# Designing a nanobody against ribosomal protein bL21

The target is bacterial large ribosomal subunit protein bL21: MYAIVESGGKQYKVQEGELFRVELLKSEEGSTLDISDVLAVVDGDNFKFGTPRVEGAKVVCSVLKHDKAKKILVFKYKPKKNYRRKQGHRQPYTLLKVEKIEA

The starting nanobody, numbered sequentially along its chain: QVKLEESGGGSVQAGGSLRLSCAASGHIYRRLMSGWFRQVPGKEREGVARIITRFGLTWYADSVRDRFTISQDNAKNTVYLQMNSLKLEDTAIYYCTLTYRSYSSPDERYEVWGQGTQVTVSS

Co-folded model of the target and the binder:
């Protein structure tokens, strides 16, 4: 069984026990939160599709930590001009654990 | 303001195929979910196929499973319904839907429906 949820304008496919990263949230580390923006719940051949939410569904999560993603380098590559520019960027995120999918 | 235009409907013999298109126009920040519904006059509208844009997750009504395929072309903001092995009971008005977020109100989800396109299957 898995769910498709929306958080911070992005969609995530999640299963119970899974760790996943979402856009940074304000919830405190160690707390529990519910994601009610459930777009679909899929259990084998049984689908619940929202219009736009699956009514009564939620994903219960534990807030594990807030952190930043690994540094990525942004290049402007123009080989004919030997143009090189490196910029570091780390995207903030909240790490969640899926405790339960309630459908 | 987002608008949907369905096309590709028409008449076909049983066993034949049709491909419906649904093109979205307007100011869309993020497409979330698209779908096709159908309605026989005098009956309730029923879901046919849905797709979640980011993951391409598809759902089909039991009556059309293995005969219909929903797909998308995100570059064209277009969703398709390939309808194969058509039956008389597939005769209906087909509507596309889109759930999306707008740049002007990114915290709100909107749903929009097309005006419908007729599909008629004859023996």
């Amino acid at each position: 069984m898995y769910a498709i949820v929306e958080s911070g304008g992005k969609q995530y496919k999640v299963q119970e026990g899974e760790l996943f990263r979402v856009e940074l949230l304000k919830s405190e580390e160690g707390s529990t939160l519910d994601i009610s923006d459930v777009l679909a719940v899929v259990d084998g051949d049984n689908f619940k599709f929202g219009t736009p939410r699956v009514e009564g569904a939620k994903v219960v999560c534990s807030v594990l930590k807030h952190d930043k993603a690994k540094k990525i380098l942004v290049f402007k590559y123009k080989p004919k001009k030997n143009y090189r520019r490196k910029q570091g960027h780390r995207q903030p995120y909240t790490l969640l654990k899926v405790e339960k999918i309630e459908a | 303001q987002v608008k949907l235009e369905e096309s590709g409907g028409g008449s076909v013999q049983a066993g034949g195929s049709l491909r419906l298109s649904c093109a979205a126009s307007g100011h869309i920040y993020r497409r979330l979910m698209s779908g096709w519904f159908r309605q026989v006059p005098g009956k309730e509208r029923e879901g046919v196929a849905r797709i979640i844009t980011r993951f391409g997750l598809t759902w089909y009504a039991d009556s059309v499973r293995d005969r219909f395929t929903i797909s998308q072309d995100n570059a064209k903001n277009t969703v398709y319904l390939q309808m194969n092995s058509l039956k008389l009971e597939d005769t209906a008005i087909y509507y596309c839907t889109l759930t999306y977020r707008s740049y002007s109100s990114p915290d709100e989800r909107y749903e929009v429906w097309g005006q419908g396109t007729q599909v008629t299957v004859s023996s």

All structures and binding outcomes here are computed predictions, not measurements.

## Round 1: L32K

The replacement L32K is predicted to weaken binding. In the parent, CDR1 residue Leu32 rests against the target's Glu6 and Gln11, and its backbone hydrogen-bonds to Gln11. Lysine might seem a natural partner for glutamate, but the variant has no reliable modelled arrangement, so its contacts cannot explain the loss. Leucine stays.

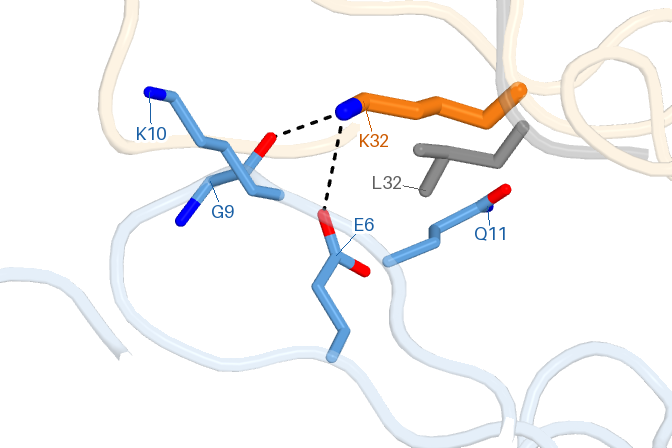
L32K near the target's Glu6, Gly9, Lys10 and Gln11, with the old side chain gray, the new one orange and target residues blue. In every panel, a dashed line is a polar contact in that particular model; some don't hold up in repeat predictions, and the text doesn't count them.

## Round 2: F55R

With F55R in CDR2, the modelled interaction gets much weaker. The parent's Phe55 lies across the target's Ile4, Gln11, Tyr12 and Lys13. The variant cannot be placed with confidence, but arginine plausibly sacrifices the ring's broad packing surface while bringing positive charge toward Lys13.

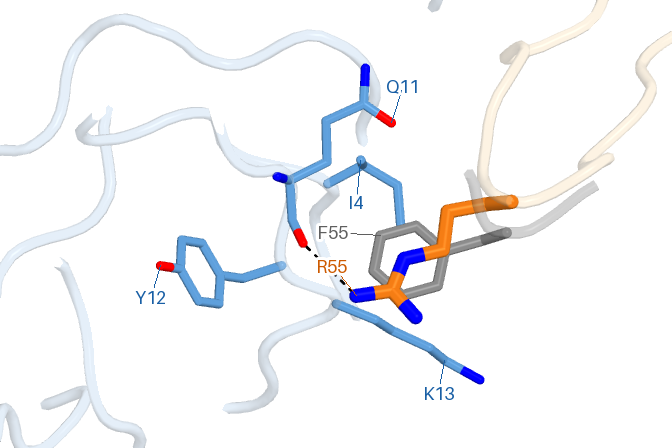
F55R with the target's Ile4, Gln11, Tyr12 and Lys13.

## Round 3: L32D

L32D leaves predicted binding about the same. Leucine's contacts with the target's Glu6 and Gln11 disappear, and the new aspartate sits near the like charge of Glu6. Meanwhile, the binder's Arg30 forms a salt bridge with that glutamate, which may offset the cost. The parent is kept.

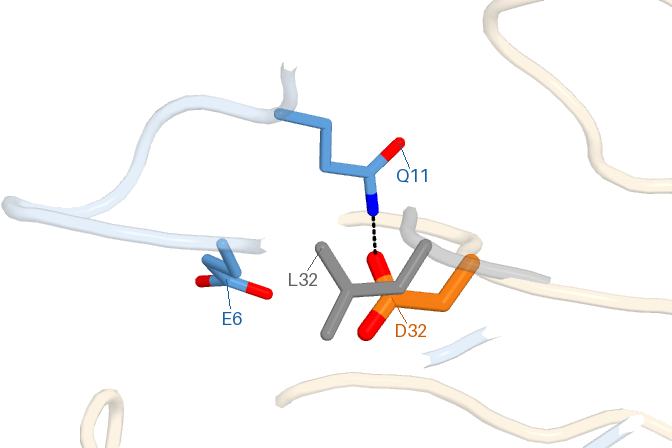
L32D beside the target's Glu6 and Gln11.

## Round 4: R31S

The CDR1 replacement R31S has essentially no predicted effect. Arg31 only grazes the target's Gln11, and serine makes no lasting contact, suggesting that this side chain contributes little. The replacement is not carried forward.

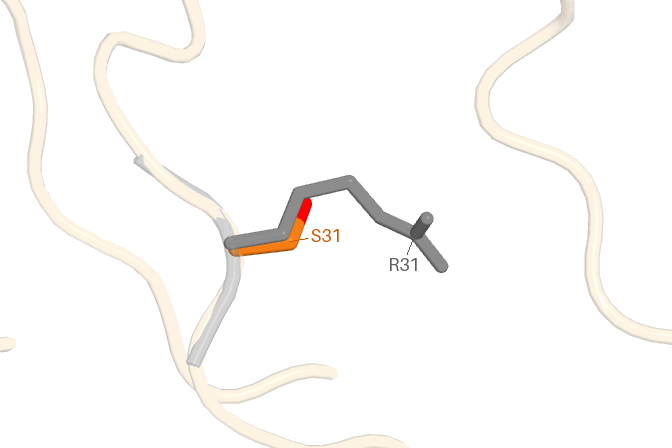
R31S, with no target residue near enough to show.

## Round 5: L57F

L57F gives a much poorer predicted binder. The parent's Leu57, in CDR2, nestles against the target's Phe49. Phenylalanine is also hydrophobic, but its larger, rigid ring may fit this spot badly. That remains a guess, since the variant's modelled position is uncertain.

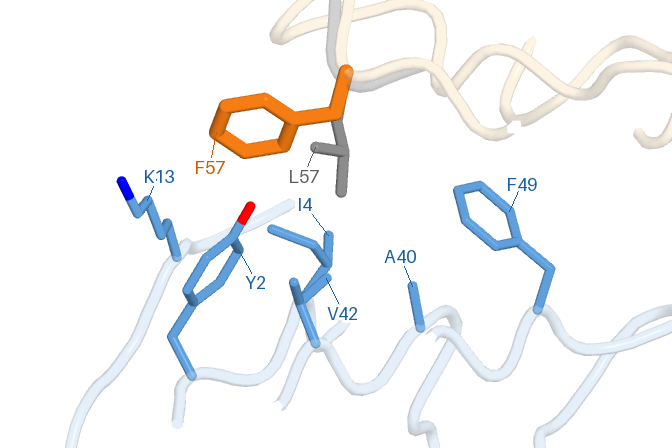
L57F among the target's Tyr2, Ile4, Lys13, Ala40, Val42 and Phe49.

## Round 6: I52T+R101N

For I52T+R101N, the predicted effect is strongly negative. In the parent, Ile52 of CDR2 touches the target's Ile4 and Phe49, while Arg101 of CDR3 forms a salt bridge with its Glu6. The pair shrinks a hydrophobic side chain and removes a complementary charge. Either could be costly, and no dependable complex emerges to clarify matters.

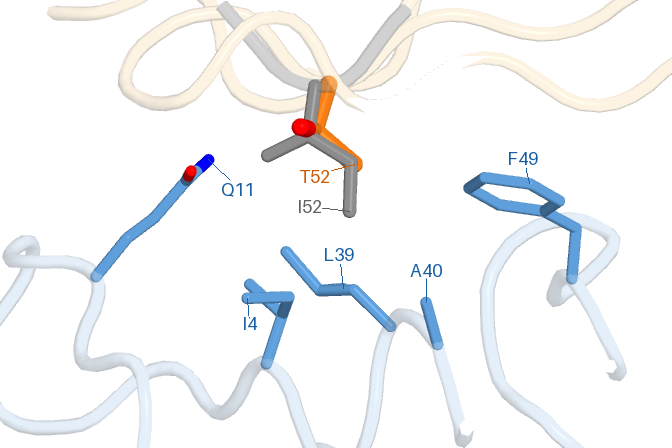
I52T with the target's Ile4, Gln11, Leu39, Ala40 and Phe49.

## Round 7: T58M

After T58M in CDR2, the modelled interaction is about as strong as before. Thr58 brushes the target's Phe47, and methionine only skims Phe47 and Phe49. The binder's Leu57 picks up the target's Val42 without evident benefit. Position 58 seems too peripheral for the added hydrophobic length to matter, and threonine stays.

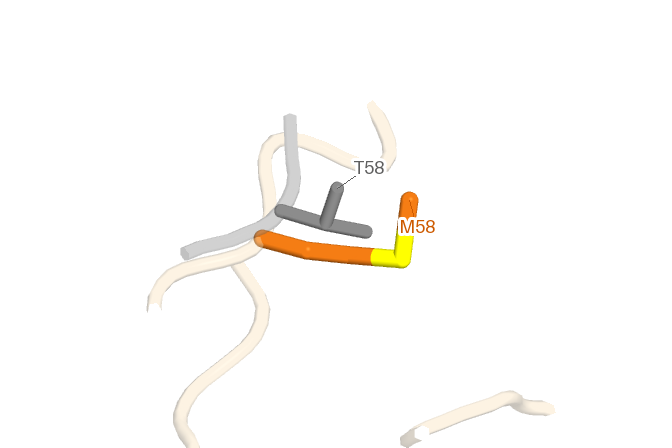
T58M, with no target residue within drawing range.

## Round 8: T53W

T53W makes little difference to predicted binding. The parent's Thr53, in CDR2, is in marginal contact with the target's Gln11, and tryptophan finds no consistent partner. The binder's Leu32 also loses its backbone hydrogen bond to Gln11. The large ring apparently has nothing to cover here, and the parent is unchanged.

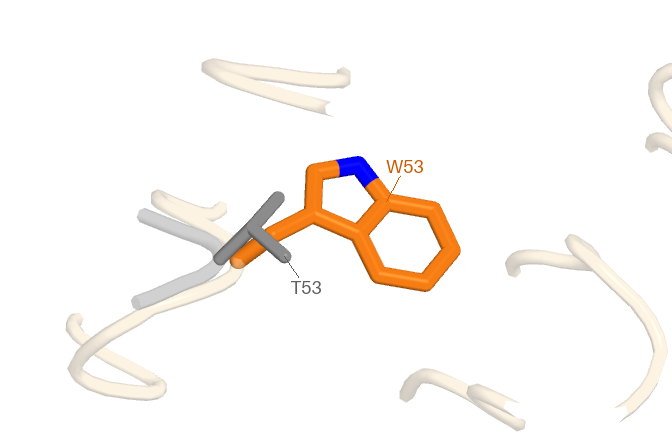
T53W, with no target residue close enough to appear.

## Round 9: T99V+R109L

The CDR3 pair T99V+R109L is predicted to strengthen binding. Valine keeps threonine's contact with the target's Pro52 while exchanging a hydroxyl for a methyl group. Arg109 had salt bridges to the target's Glu6 and Asp37, but also lay near the positive Arg53. Leu109 rests against Asp37, Pro52 and Arg53 without carrying a charge.

Elsewhere in the binder, Arg101 takes over the bridge to Asp37, along with the proximity to Arg53. Leu32 gains the target's Leu39, and Leu57 leaves its Phe49. A less polar surface around the proline, with one arginine serving the acidic residues, may explain the gain, though neither replacement can be credited alone. This design becomes the parent.

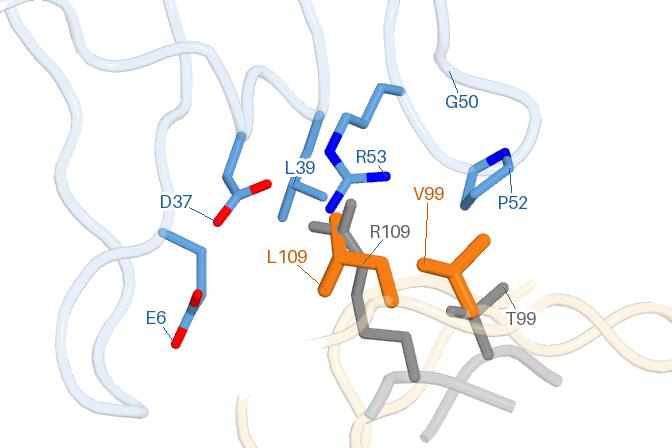
T99V+R109L with the target's Glu6, Asp37, Leu39, Gly50, Pro52 and Arg53.

## Round 10: L32K+Y110K

With L32K+Y110K, the modelled interaction gets weaker. Lys32 forms a salt bridge with the target's Glu6, hydrogen-bonds to the Gly9 backbone and keeps the backbone bond to Gln11. However, it gives up leucine's packing against Gln11 and Leu39, even as the binder's Leu109 reaches Leu39. In CDR3, Lys110 only grazes the target's Pro52, as tyrosine did.

Since L32K alone was also unfavorable, lysine at 32 is a likely contributor. New polar bonds need not repay the cost of drawing a charge out of water.

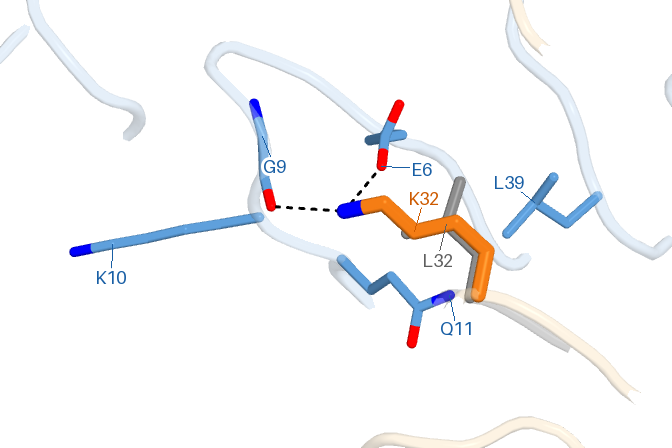
L32K with the target's Glu6, Gly9, Lys10, Gln11 and Leu39.

## Round 11: R54D+F55D

R54D+F55D makes a poorer predicted binder. In CDR2, Asp54 still touches the target's Gln11 and bonds to it through its own backbone, but lacks arginine's hydrogen bond to the Gln11 backbone. Asp55 retains only Ile4 from the patch that phenylalanine covered, losing Gln11, Tyr12 and Lys13. Together with F55R, this points toward the missing ring, although Asp54 may share the responsibility.

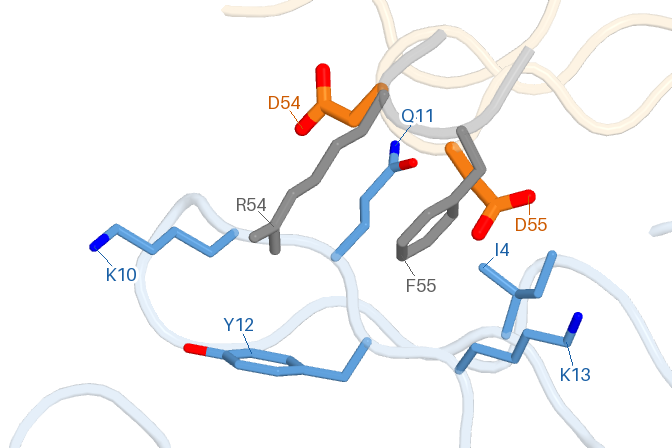
R54D+F55D with the target's Ile4, Lys10, Gln11, Tyr12 and Lys13.

## Round 12: L57Y

The predicted effect of L57Y is negative. In this parent, Leu57 lightly touches the target's Tyr2, Ile4 and Val42. Tyrosine hydrogen-bonds to Tyr2 and presses against Ile4, but the binder's Leu32 loses its packing on Gln11, and its Met33 loses Phe49. An aromatic ring here may disturb the wider fit, which would also account for L57F.

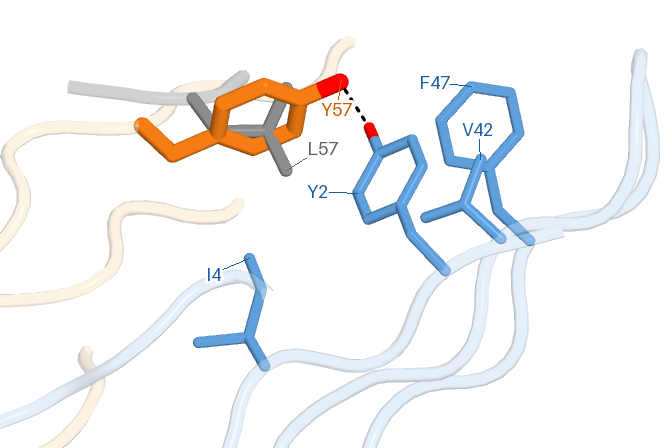
L57Y among the target's Tyr2, Ile4, Val42 and Phe47.

## Round 13: R54N

With R54N, the modelled interaction gets stronger. Asparagine keeps the bond from its own backbone to the target's Gln11, while shedding arginine's packing there and its bond to the Gln11 backbone. The binder's Phe55 gains a backbone hydrogen bond to Gln11 but loses Tyr12, and its Leu32 stops packing against Gln11.

A short, neutral side chain may let CDR2 settle better along the target, though the mixed contact changes leave this uncertain. R54N is carried forward.

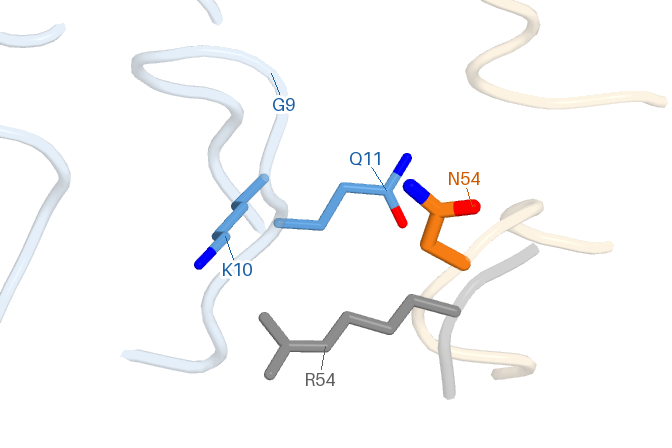
R54N beside the target's Gly9, Lys10 and Gln11.

## Round 14: L109Y

L109Y is predicted to weaken binding. Tyrosine keeps leucine's contacts with the target's Asp37, Pro52 and Arg53, adds Leu39, and both touches and hydrogen-bonds to Glu6. The binder's Leu57 also regains the target's Phe49. These additions do not explain the result, and show that a richer set of contacts is no guarantee of improvement.

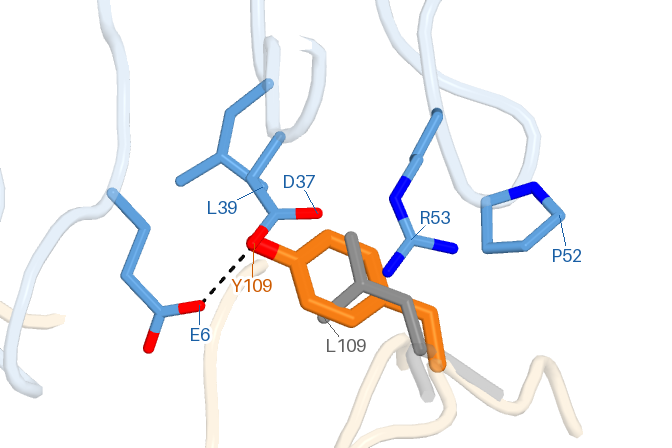
L109Y with the target's Glu6, Asp37, Leu39, Pro52 and Arg53.

## Round 15: R50K

R50K in CDR2 yields a poorer predicted binder. Both side chains are positive, and both lie against the target's Phe49, so the contacts offer no clear reason. Arginine's flat guanidinium group may suit the aromatic surface better than lysine's compact amine.

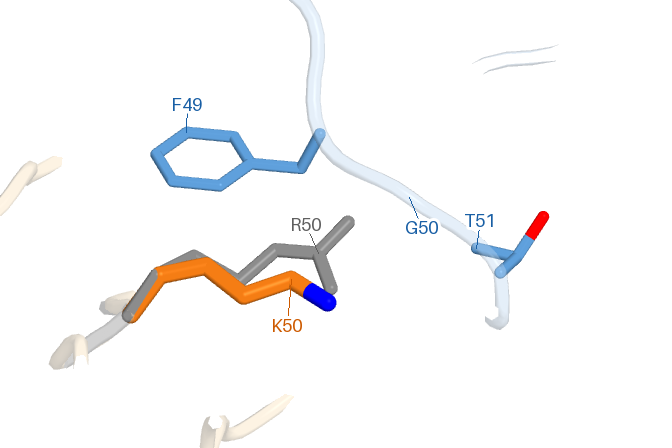
R50K beside the target's Phe49, Gly50 and Thr51.

## Round 16: E111D

For E111D in CDR3, the predicted effect is negative. Glu111 touches the target's Thr51 and Pro52, whereas aspartate reaches only Pro52. The binder's Ile52 loses Ile4 and its Phe55 loses the backbone bond to Gln11, although Phe55 regains Tyr12 and Arg101 packs against Glu6. With charge unchanged, side-chain length is the likely issue.

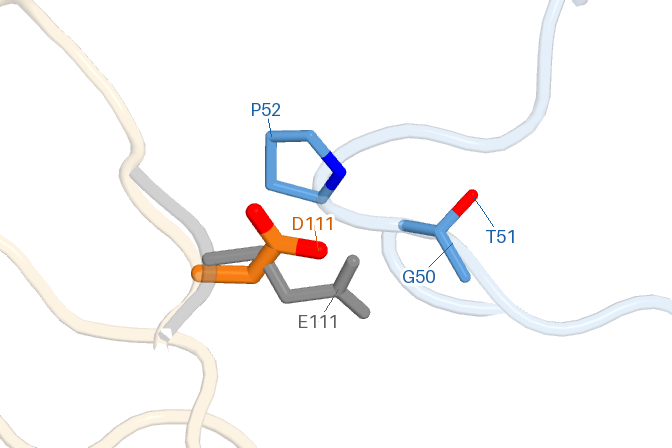
E111D beside the target's Gly50, Thr51 and Pro52.

## Round 17: M33I

The CDR1 replacement M33I gives a better predicted binder. Met33 lies against the target's Phe49 and Gly50; isoleucine keeps Gly50 and exchanges Phe49 for Leu39, while the binder's Leu57 returns to Phe49. The binder's Leu32 and Asn54 lose their backbone bonds to Gln11, and its Leu109 leaves Asp37.

The branched, less flexible side chain may fit the hydrophobic surface well enough to outweigh those losses. This variant is the new parent.

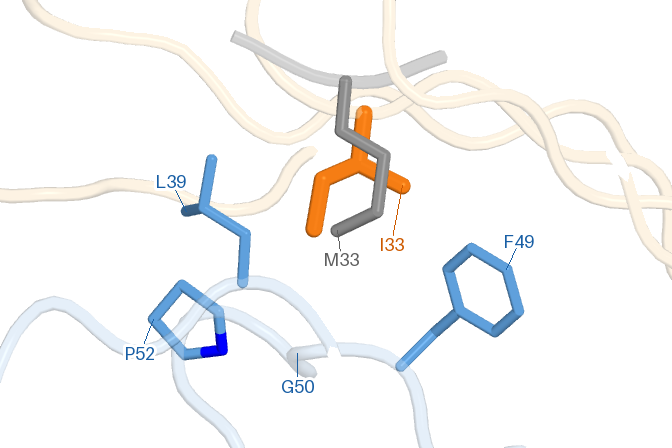
M33I with the target's Leu39, Phe49, Gly50 and Pro52.

## Round 18: I52L+N54E

Under I52L+N54E, the modelled interaction gets weaker. Leu52 keeps the target's Phe49 but trades isoleucine's Leu39 contact for Ile4. Glu54 packs against the target's Gln11, which asparagine hardly reached. The binder's Arg30 also gains a hydrogen bond to the Gly9 backbone, and its Arg101 packs against Glu6. Altered branching at 52 or added charge at 54 could be responsible; the pair does not separate them.

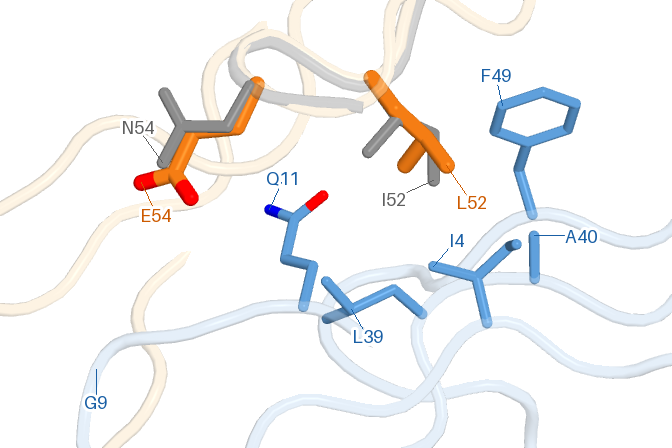
I52L+N54E with the target's Ile4, Gly9, Gln11, Leu39, Ala40 and Phe49.

## Round 19: L57V+E111V

L57V+E111V is predicted to weaken binding greatly. Leu57 spans the target's Phe47 and Phe49, while the shorter valine touches Ile4 instead. Val111 keeps Thr51 and adds Pro52, but lacks glutamate's charge. The binder's Phe55 loses its backbone bond to Gln11, and new contacts from its Arg30, Asn54 and Phe55, to Gly9, Gln11 and Tyr12 respectively, do not compensate. Leaving the aromatic patch is a plausible cause, though both positions have proved sensitive.

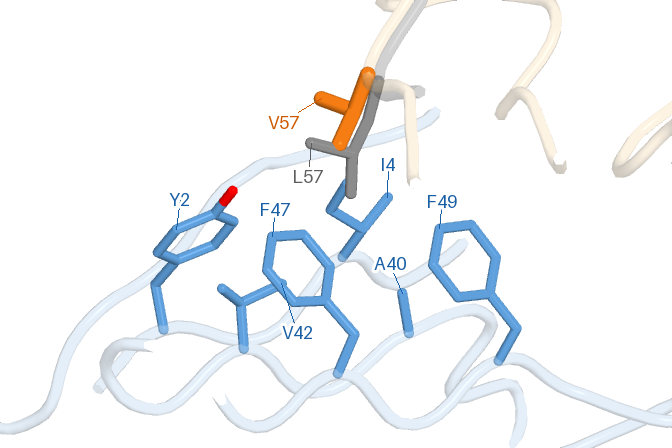
L57V among the target's Tyr2, Ile4, Ala40, Val42, Phe47 and Phe49.

## The final design

The best design is that of round 17, carrying M33I+R54N+T99V+R109L. It is a much better predicted binder than the start, with an interface modelled at moderate confidence.

Its sequence is: QVKLEESGGGSVQAGGSLRLSCAASGHIYRRLISGWFRQVPGKEREGVARIITNFGLTWYADSVRDRFTISQDNAKNTVYLQMNSLKLEDTAIYYCTLVYRSYSSPDELYEVWGQGTQVTVSS

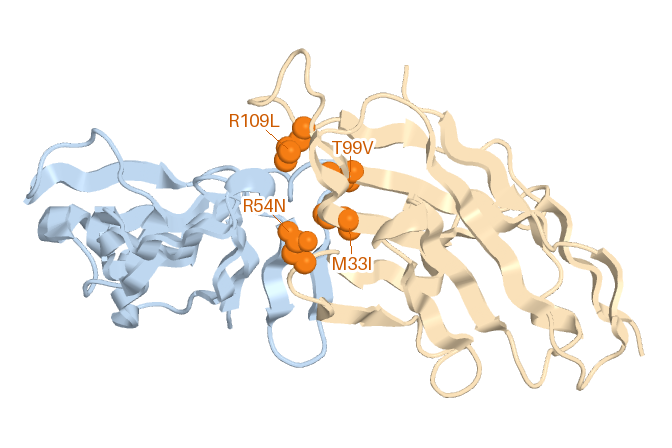
The final complex, with the target pale blue, the binder pale orange and the side chains that differ from the start as orange spheres.

## What this target wants

The predictions favor closely fitted hydrophobic side chains over the target's strand residues Leu39, Phe47 and Phe49. The binder supplies Ile33, Ile52, Leu57 and Trp59, the last never varied. Leucine is preferred at 57, and arginine over lysine at 50, against Phe49. Nearby, the binder's Phe55 covers the target's Ile4 and Lys13, with neutral asparagine favored beside it at 54.

At the target's Thr51 to Arg53 loop, the predictions favor the binder's Val99 and Leu109 as a pair, with glutamate at 111. The target's acidic Glu6 and Asp37 are met by the binder's Arg101, assisted at Glu6 by Arg30, although neither arginine was tested alone. The binder's Leu32 bridges Glu6 and Leu39, but aspartate was tolerated there in the starting design.

On these predictions, avoid lysine at binder position 32, charge at 55, aromatic rings at 57, tyrosine at 109 and shortening at 111. The replacements tried at peripheral positions 31, 53 and 58 offer little. Overall, side-chain fit appears to matter more than accumulating hydrogen bonds and salt bridges.